# Side-chain swaps in a minibinder for an Alicyclobacillaceae post-transcriptional regulator

The target is a post-transcriptional regulator from Alicyclobacillaceae.

Target sequence: MNGSDDKVTIGSSDDTNEFVESQKTEESSAKSLLSADELSLMIEELCHSKAEEFSFFGYKNITGQEIWECVSSRYKKGMPPLYKIVDDILSLRVNAFMDWALMSVYKR

Starting binder sequence: MDIIALIKFFAGNKKFRQFLASIKTLIKSFANAIKEAKDKKELQKKLKKIKKKLRKELKKLKKVEKELEKKAKKKK

Here is the predicted structure of the unmutated complex.
């Protein structure tokens, strides 16, 4: 038999035996839904989708992080408004991305 | 003022939140269209439509962001 008596003797969580609230959604769905973290996740998701768009059209091994690095490389003077960030990601063409990627290799 | 500070200031505006929620939904539609795609031509058509809708919402967001920036400068 396995050492099952060695089991979870770490059950010293007696301090917090009030945890039966597994079905609560935590009521944080209201105003905090549009927090700064949510906007960052939106941008991340869009960048990932852009990479997948390029992948579908034959340009493999592109990550959302690389999409973001390419787009944001023009933001040296500071971050533009949100509408511009989203538009820049949508407008990114694959050949512009590939040129940026090649330049990044040669600059290093 | 960076985008995170701007977003915190804008998060209290109902129109900003409304347009942002619409953009979030459209970004998910963009992702789903790619995931379900079978044909390059069909995907290009569908993405063109979704990008057009996104740009419409971005124009609305731009107007609200400009309004809120003016209010931030005239803060009492």
């Amino acid at each position: 038999m396995n050492g099952s008596d060695d089991k979870v003797t770490i059950g010293s969580s007696d301090d917090t035996n009030e945890f039966v609230e597994s079905q609560k959604t935590e009521e944080s769905s209201a105003k905090s839904l549009l927090s700064a973290d949510e906007l960052s996740l939106m941008i991340e998701e869009l960048c990932h989708s852009k990479a997948e768009e390029f992948s579908f059209f034959g340009y493999k091994n592109i990550t959302g992080q690389e999409i973001w690095e390419c787009v944001s490389s023009r933001y040296k003077k500071g971050m533009p408004p949100l509408y511009k960030i989203v538009d820049d990601i949508l407008s990114l063409r694959v050949n512009a991305f590939m040129d940026w990627a090649l330049m990044s290799v040669y600059k290093r | 003022m960076d985008i995170i500070a701007l977003i915190k200031f804008f998060a209290g505006n109902k129109k900003f939140r409304q347009f942002l929620a619409s953009i979030k939904t459209l970004i998910k539609s963009f992702a789903n269209a790619i995931k379900e795609a079978k044909d390059k031509k069909e995907l290009q058509k569908k993405l063109k439509k979704i990008k057009k809708k996104l740009r419409k919402e971005l124009k609305k967001l731009k107007k609200v962001e400009k309004e809120l920036e003016k209010k931030a400068k005239k803060k009492k």

All structures and binding effects described here are computed rather than measured.

## Design 1

Q: What does L20N+D39S do to the starting binder, the first parent?

A: Predicted affinity decreases sharply, and the parent stays. In binder helix 2, L20 rests against the target's hydrophobic L34, L39 and M42. Asparagine loses L34, and the binder shifts. Binder loop position 39 only grazes target F56 with either side chain, so the likelier cause is a polar amide placed against a greasy patch.

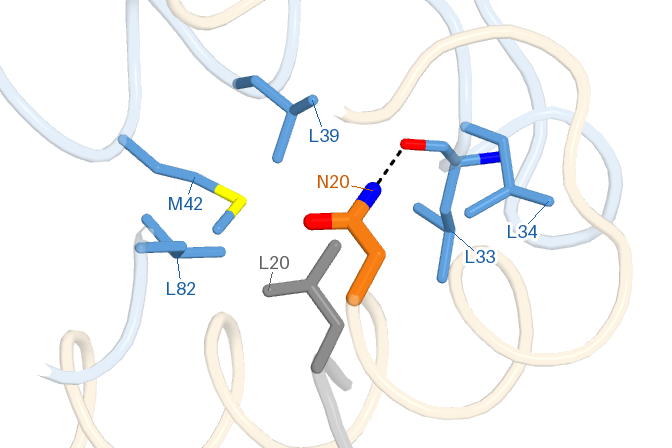
L20N beside target L34, L39 and M42, with the old side chain gray, the new one orange and target residues blue. Here and below, any dashes link polar atoms that lie close in one sampled model; the text goes by what most predictions agree on, which may be fewer bonds.

## Design 2

Q: How does A31N+L58V compare with the parent?

A: Predicted affinity decreases, so neither swap is kept. In binder helix 3, L58 touches target Y83, V86 and D87, while the shorter valine misses D87. Binder N31 gains a hydrogen bond to target S49, but other helix 2 residues lose contact with target L39 and M42. The lost packing may outweigh the new bond.

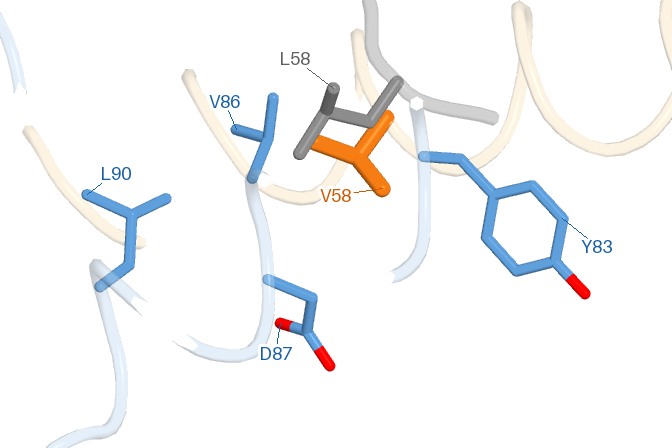
L58V with target Y83, V86, D87 and L90.

## Design 3

Q: What happens with K24A+I34V?

A: The pair decreases predicted affinity and is dropped. Both swaps shorten side chains in binder helix 2. Alanine at 24 still meets target M42 but cannot form lysine's salt bridge to target E38. Valine at 34 keeps target E52 and E53 while losing S49. Either loss could contribute.

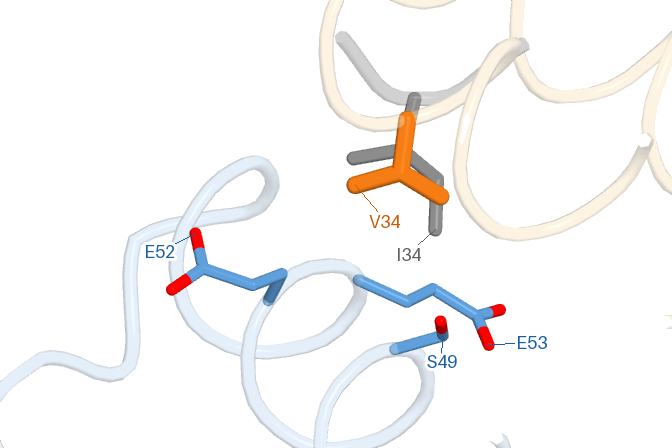
I34V next to target S49, E52 and E53.

## Design 4

Q: What is the effect of L20F+I34Q?

A: There is a large decrease in predicted affinity, and the parent stands. Binder F20 keeps leucine's partners and also reaches target L82. Binder Q34 hydrogen-bonds to the backbone of target S49 but leaves E53, and binder A37 and L43 lose contact with target F56 and F57, respectively. The new contacts may come at the expense of the overall fit.

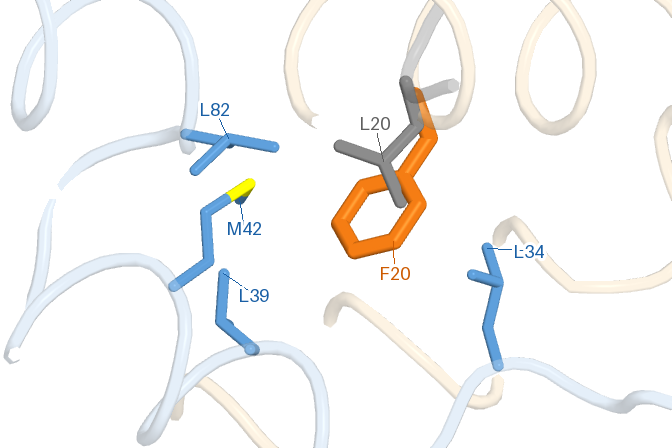
L20F among target L34, L39, M42 and L82.

## Design 5

Q: How does the binder respond to I27K+L43R?

A: Its predicted affinity decreases steeply, and both swaps are discarded. In the parent, I27 lies against target M42, E45 and L46, and the binder's L43 in helix 3 meets target F56 and F57. The variant cannot be placed reliably, so its contacts are unknown. Burying charges at these largely hydrophobic sites is plausibly costly.

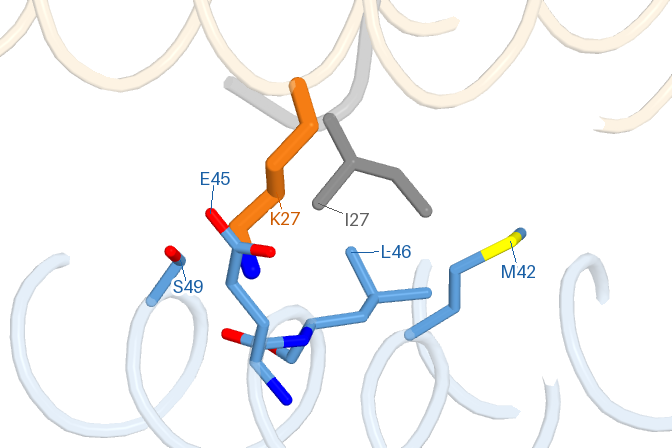
I27K laid onto the parent's pose, near target M42, E45, L46 and S49.

## Design 6

Q: What comes of F30R+A31S?

A: Predicted affinity increases, and this design becomes the parent. In binder helix 2, F30 leans on target L46 and S49. Arginine instead forms a hydrogen bond to S49 and a salt bridge to target E53, despite the target's positive K50 nearby. Binder S31 only brushes target E45 and S49.

Elsewhere, binder K51 loses both its bridge to E53 and its unfavorable proximity to K50, and binder K28 loses its bridge to E45. Arginine seems well matched to this polar stretch, although its effect cannot be separated from the serine's.

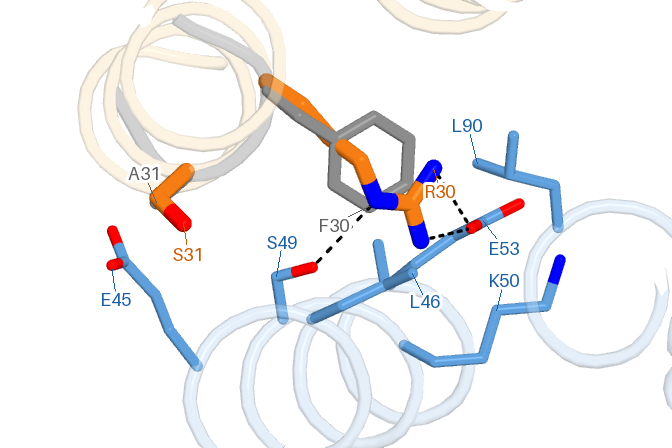
F30R+A31S with target E45, L46, S49, K50 and E53.

## Design 7

Q: What does adding G12K+R55K do?

A: It increases predicted affinity, so the parent now carries these swaps along with F30R+A31S. Position 12 in binder helix 1 has no lasting target contact before or after. In binder helix 3, K55 preserves arginine's salt bridge to target D87 and hydrogen bond to S91.

These local contacts do not explain the gain, which may be indirect. Binder F16 now meets target L34, binder K51 meets target L90, and binder K28 recovers its bridge to target E45.

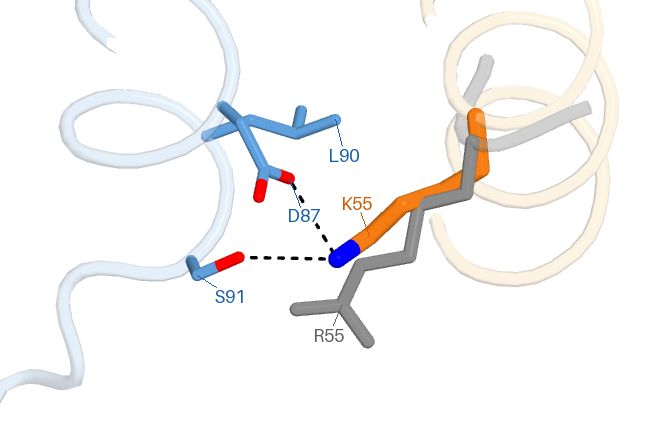
R55K facing target D87, L90 and S91.

## Design 8

Q: How does I3W+K28S fare?

A: Predicted affinity is essentially unchanged, and the parent is retained. In binder helix 1, W3 keeps isoleucine's contact with target M79, adds I85 and hydrogen-bonds to the backbone of P80. Binder S28 trades a salt bridge to target E45 for a hydrogen bond, and binder F16 leaves target L34. Gains and losses may cancel, or neither swap may matter much.

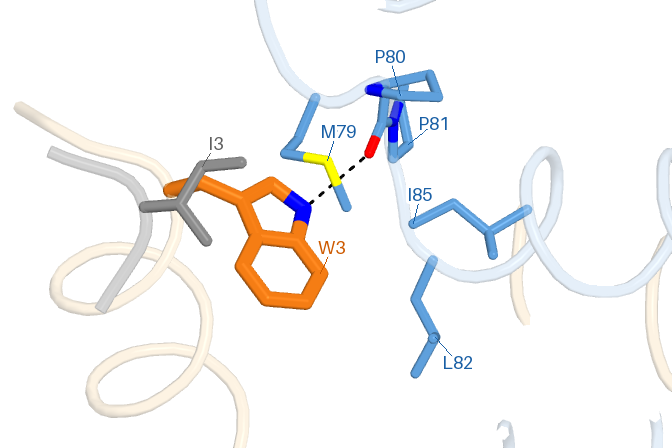
I3W near target M79, P80 and I85.

## Design 9

Q: What follows from K51D+L54I?

A: Predicted affinity decreases, and the swaps are set aside. Both positions in binder helix 3 touch target L90 in the parent. I54 maintains that contact, while D51 hardly reaches it, and binder K28 loses its bridge to target E45. Aspartate may be too short, or its charge may be unwelcome near the target's acidic residues.

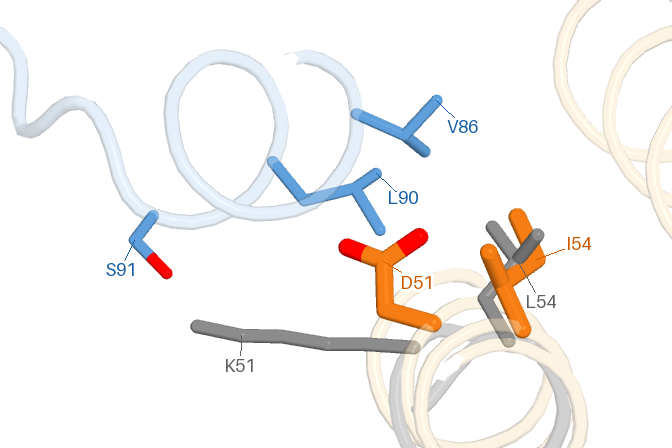
K51D+L54I alongside target V86, L90 and S91.

## Design 10

Q: What does L20K+L54Y change?

A: This design decreases predicted affinity and is not kept. Binder K20 retains target M42 and forms a salt bridge with E38, but gives up L34 and L39. Binder Y54 reaches target V86 as well as L90. The pose moves, and binder A11 and F16 also leave target L34, suggesting that a salt bridge is a poor exchange for covering this hydrophobic patch.

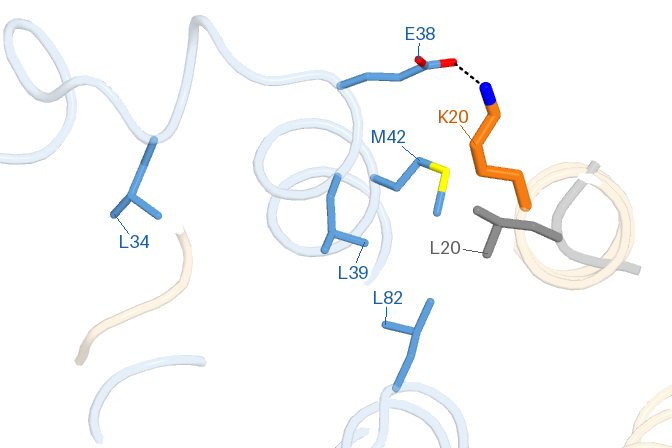
L20K with target L34, E38, L39 and M42.

## Design 11

Q: How does R17E+L58F measure up to the parent?

A: Predicted affinity decreases greatly, leaving the parent in place. Binder F58 keeps target Y83 and V86 but exchanges D87 for L82. In binder helix 2, E17 loses arginine's faint contact with target L34. The binder shifts, and its A11, F16 and L20 all leave L34. The bulky ring may force this movement, though the charge reversal could also matter.

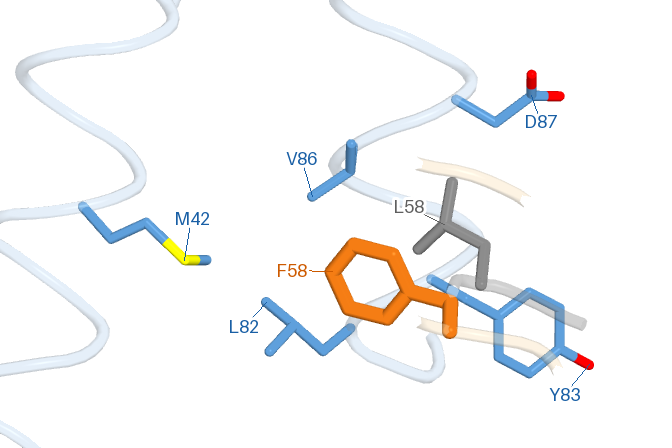
L58F among target L82, Y83, V86 and D87.

## Design 12

Q: What results from L20W+K28N?

A: A large decrease in predicted affinity rules the pair out. Binder W20 keeps target L34, L39 and M42 and adds L82, as phenylalanine does. Binder N28 loses the bridge to target E45, and binder I27 leaves E45 too. Since design 8 tolerates losing that bridge, an oversized ring at 20 is the stronger suspect.

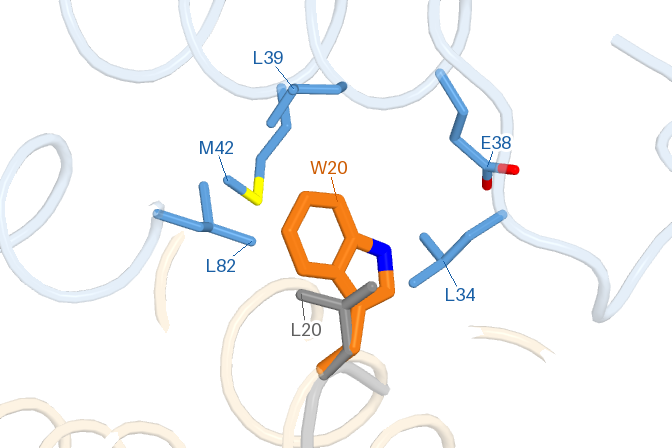
L20W near target L34, L39, M42 and L82, with the parent laid onto the new pose.

## Design 13

Q: Where does L58A+E65R lead?

A: Predicted affinity decreases, and the parent remains. Alanine at binder position 58 holds only target Y83, losing V86 and D87. Farther along helix 3, R65 loses glutamate's glancing contacts with target P81, L82 and Y83. The pose also shifts. Together with the valine and phenylalanine variants, this suggests that leucine is about the size position 58 accommodates best.

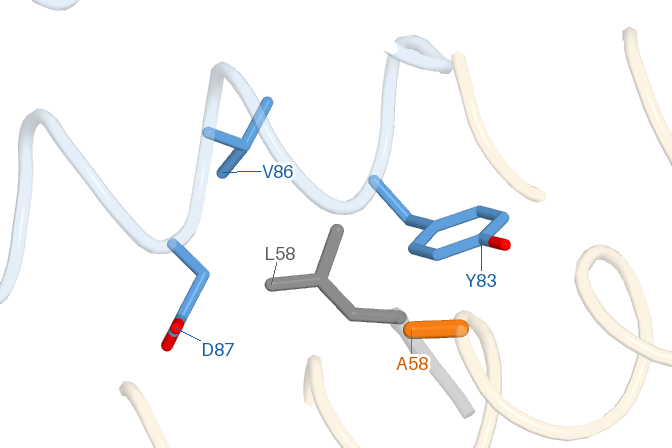
L58A opposite target Y83, V86 and D87.

## Design 14

Q: What happens with I34Y+K38W?

A: Predicted affinity decreases sharply, so neither swap carries forward. Binder Y34 keeps target E53 and reaches F56, but leaves S49 and E52. In the binder's loop, W38 finds no stable partner, whereas lysine skims F56. Binder K40 also loses target F57. Larger aromatic side chains appear to fit this end of the interface poorly.

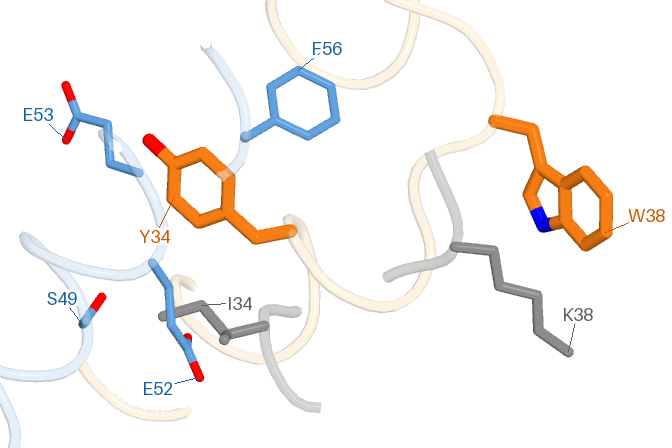
I34Y+K38W by target S49, E52, E53 and F56.

## Design 15

Q: What is the effect of I27V+L54R?

A: The swaps decrease predicted affinity and are dropped. Binder V27 still touches target E45 and L46 but falls short of M42. Binder R54 retains target L90 and adds a salt bridge to D87. The binder moves, taking its A11, F16 and L20 off target L34. Lost hydrophobic contact may again outweigh an added charge pair.

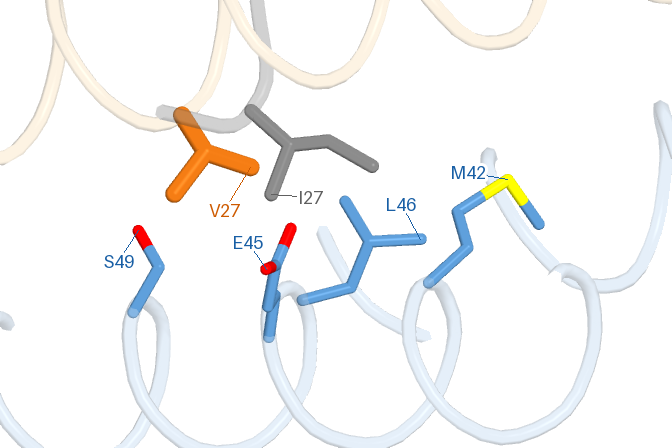
I27V beside target M42, E45, L46 and S49.

## Design 16

Q: How does I4A+I34V fare?

A: Predicted affinity decreases, and the parent is kept. Position 4 in binder helix 1 has no persistent target contact with either residue. Binder V34 loses target S49, just as in design 3. The repeat suggests that isoleucine's extra carbon matters, though binder A11 also leaves target L34 and binder K28 loses its bridge to target E45.

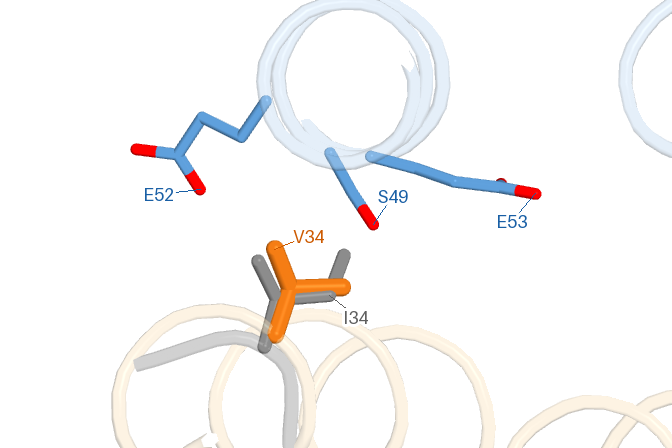
I34V against target S49, E52 and E53.

## Design 17

Q: What does I27N+K62M do?

A: Predicted affinity decreases by a wide margin, and the parent stands. Binder N27 keeps target L46 and hydrogen-bonds to S49 and the backbone of E45, but loses M42. Binder A11, F16 and L20 leave target L34. In helix 3, M62 rests on target Y83 as lysine does, so the polar swap at 27 is the more probable cause.

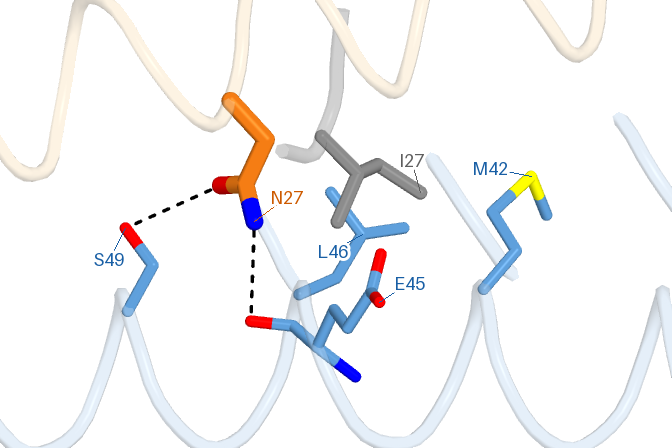
I27N with target M42, E45, L46 and S49.

## What this target wants from a binder

Design 7 has the best predicted affinity and a confidently modelled interface. It differs from the start by G12K+F30R+A31S+R55K.

Final binder sequence: MDIIALIKFFAKNKKFRQFLASIKTLIKSRSNAIKEAKDKKELQKKLKKIKKKLKKELKKLKKVEKELEKKAKKKK

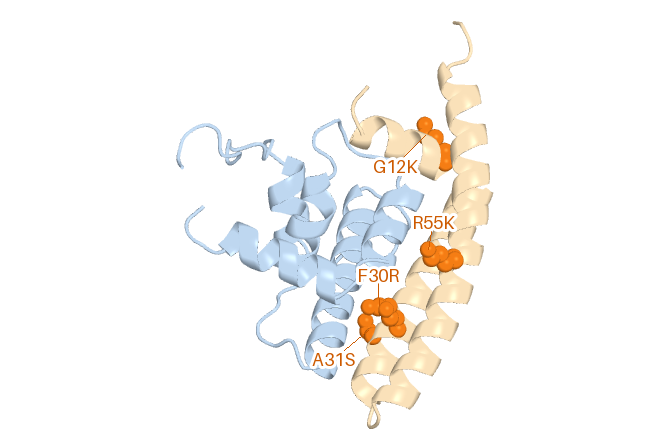
The final complex, with the target pale blue, the binder pale orange and side chains that differ from the start as orange spheres.

The predictions favor medium-sized aliphatic side chains at the main packing sites. Binder L20 covers target L34, L39 and M42, and binder I27 meets target M42, E45 and L46. Binder I34 lies along target S49, E52 and E53, while binder L58 fits against target Y83, V86 and D87. Every design that makes one of these smaller, aromatic or polar has lower predicted affinity. Because the swaps come in pairs, each position's preference remains an inference.

The favored binder also keeps L43 against target F56 and F57, and L54 against target L90, though the evidence for these is less direct. Its positive side chains face the target's acids, with K28 at E45, R30 at E53 and K55 at D87. R30 and K55 also hydrogen-bond to target S49 and S91, respectively, and are supported only together with their companion swaps, A31S and G12K.

The predictions argue against charges or amides at the aliphatic sites, against rings at binder positions 20, 34 and 58, and against shifts that uncover target L34. In these models, designs that gain a hydrogen bond or salt bridge while giving up that aliphatic packing still fall behind.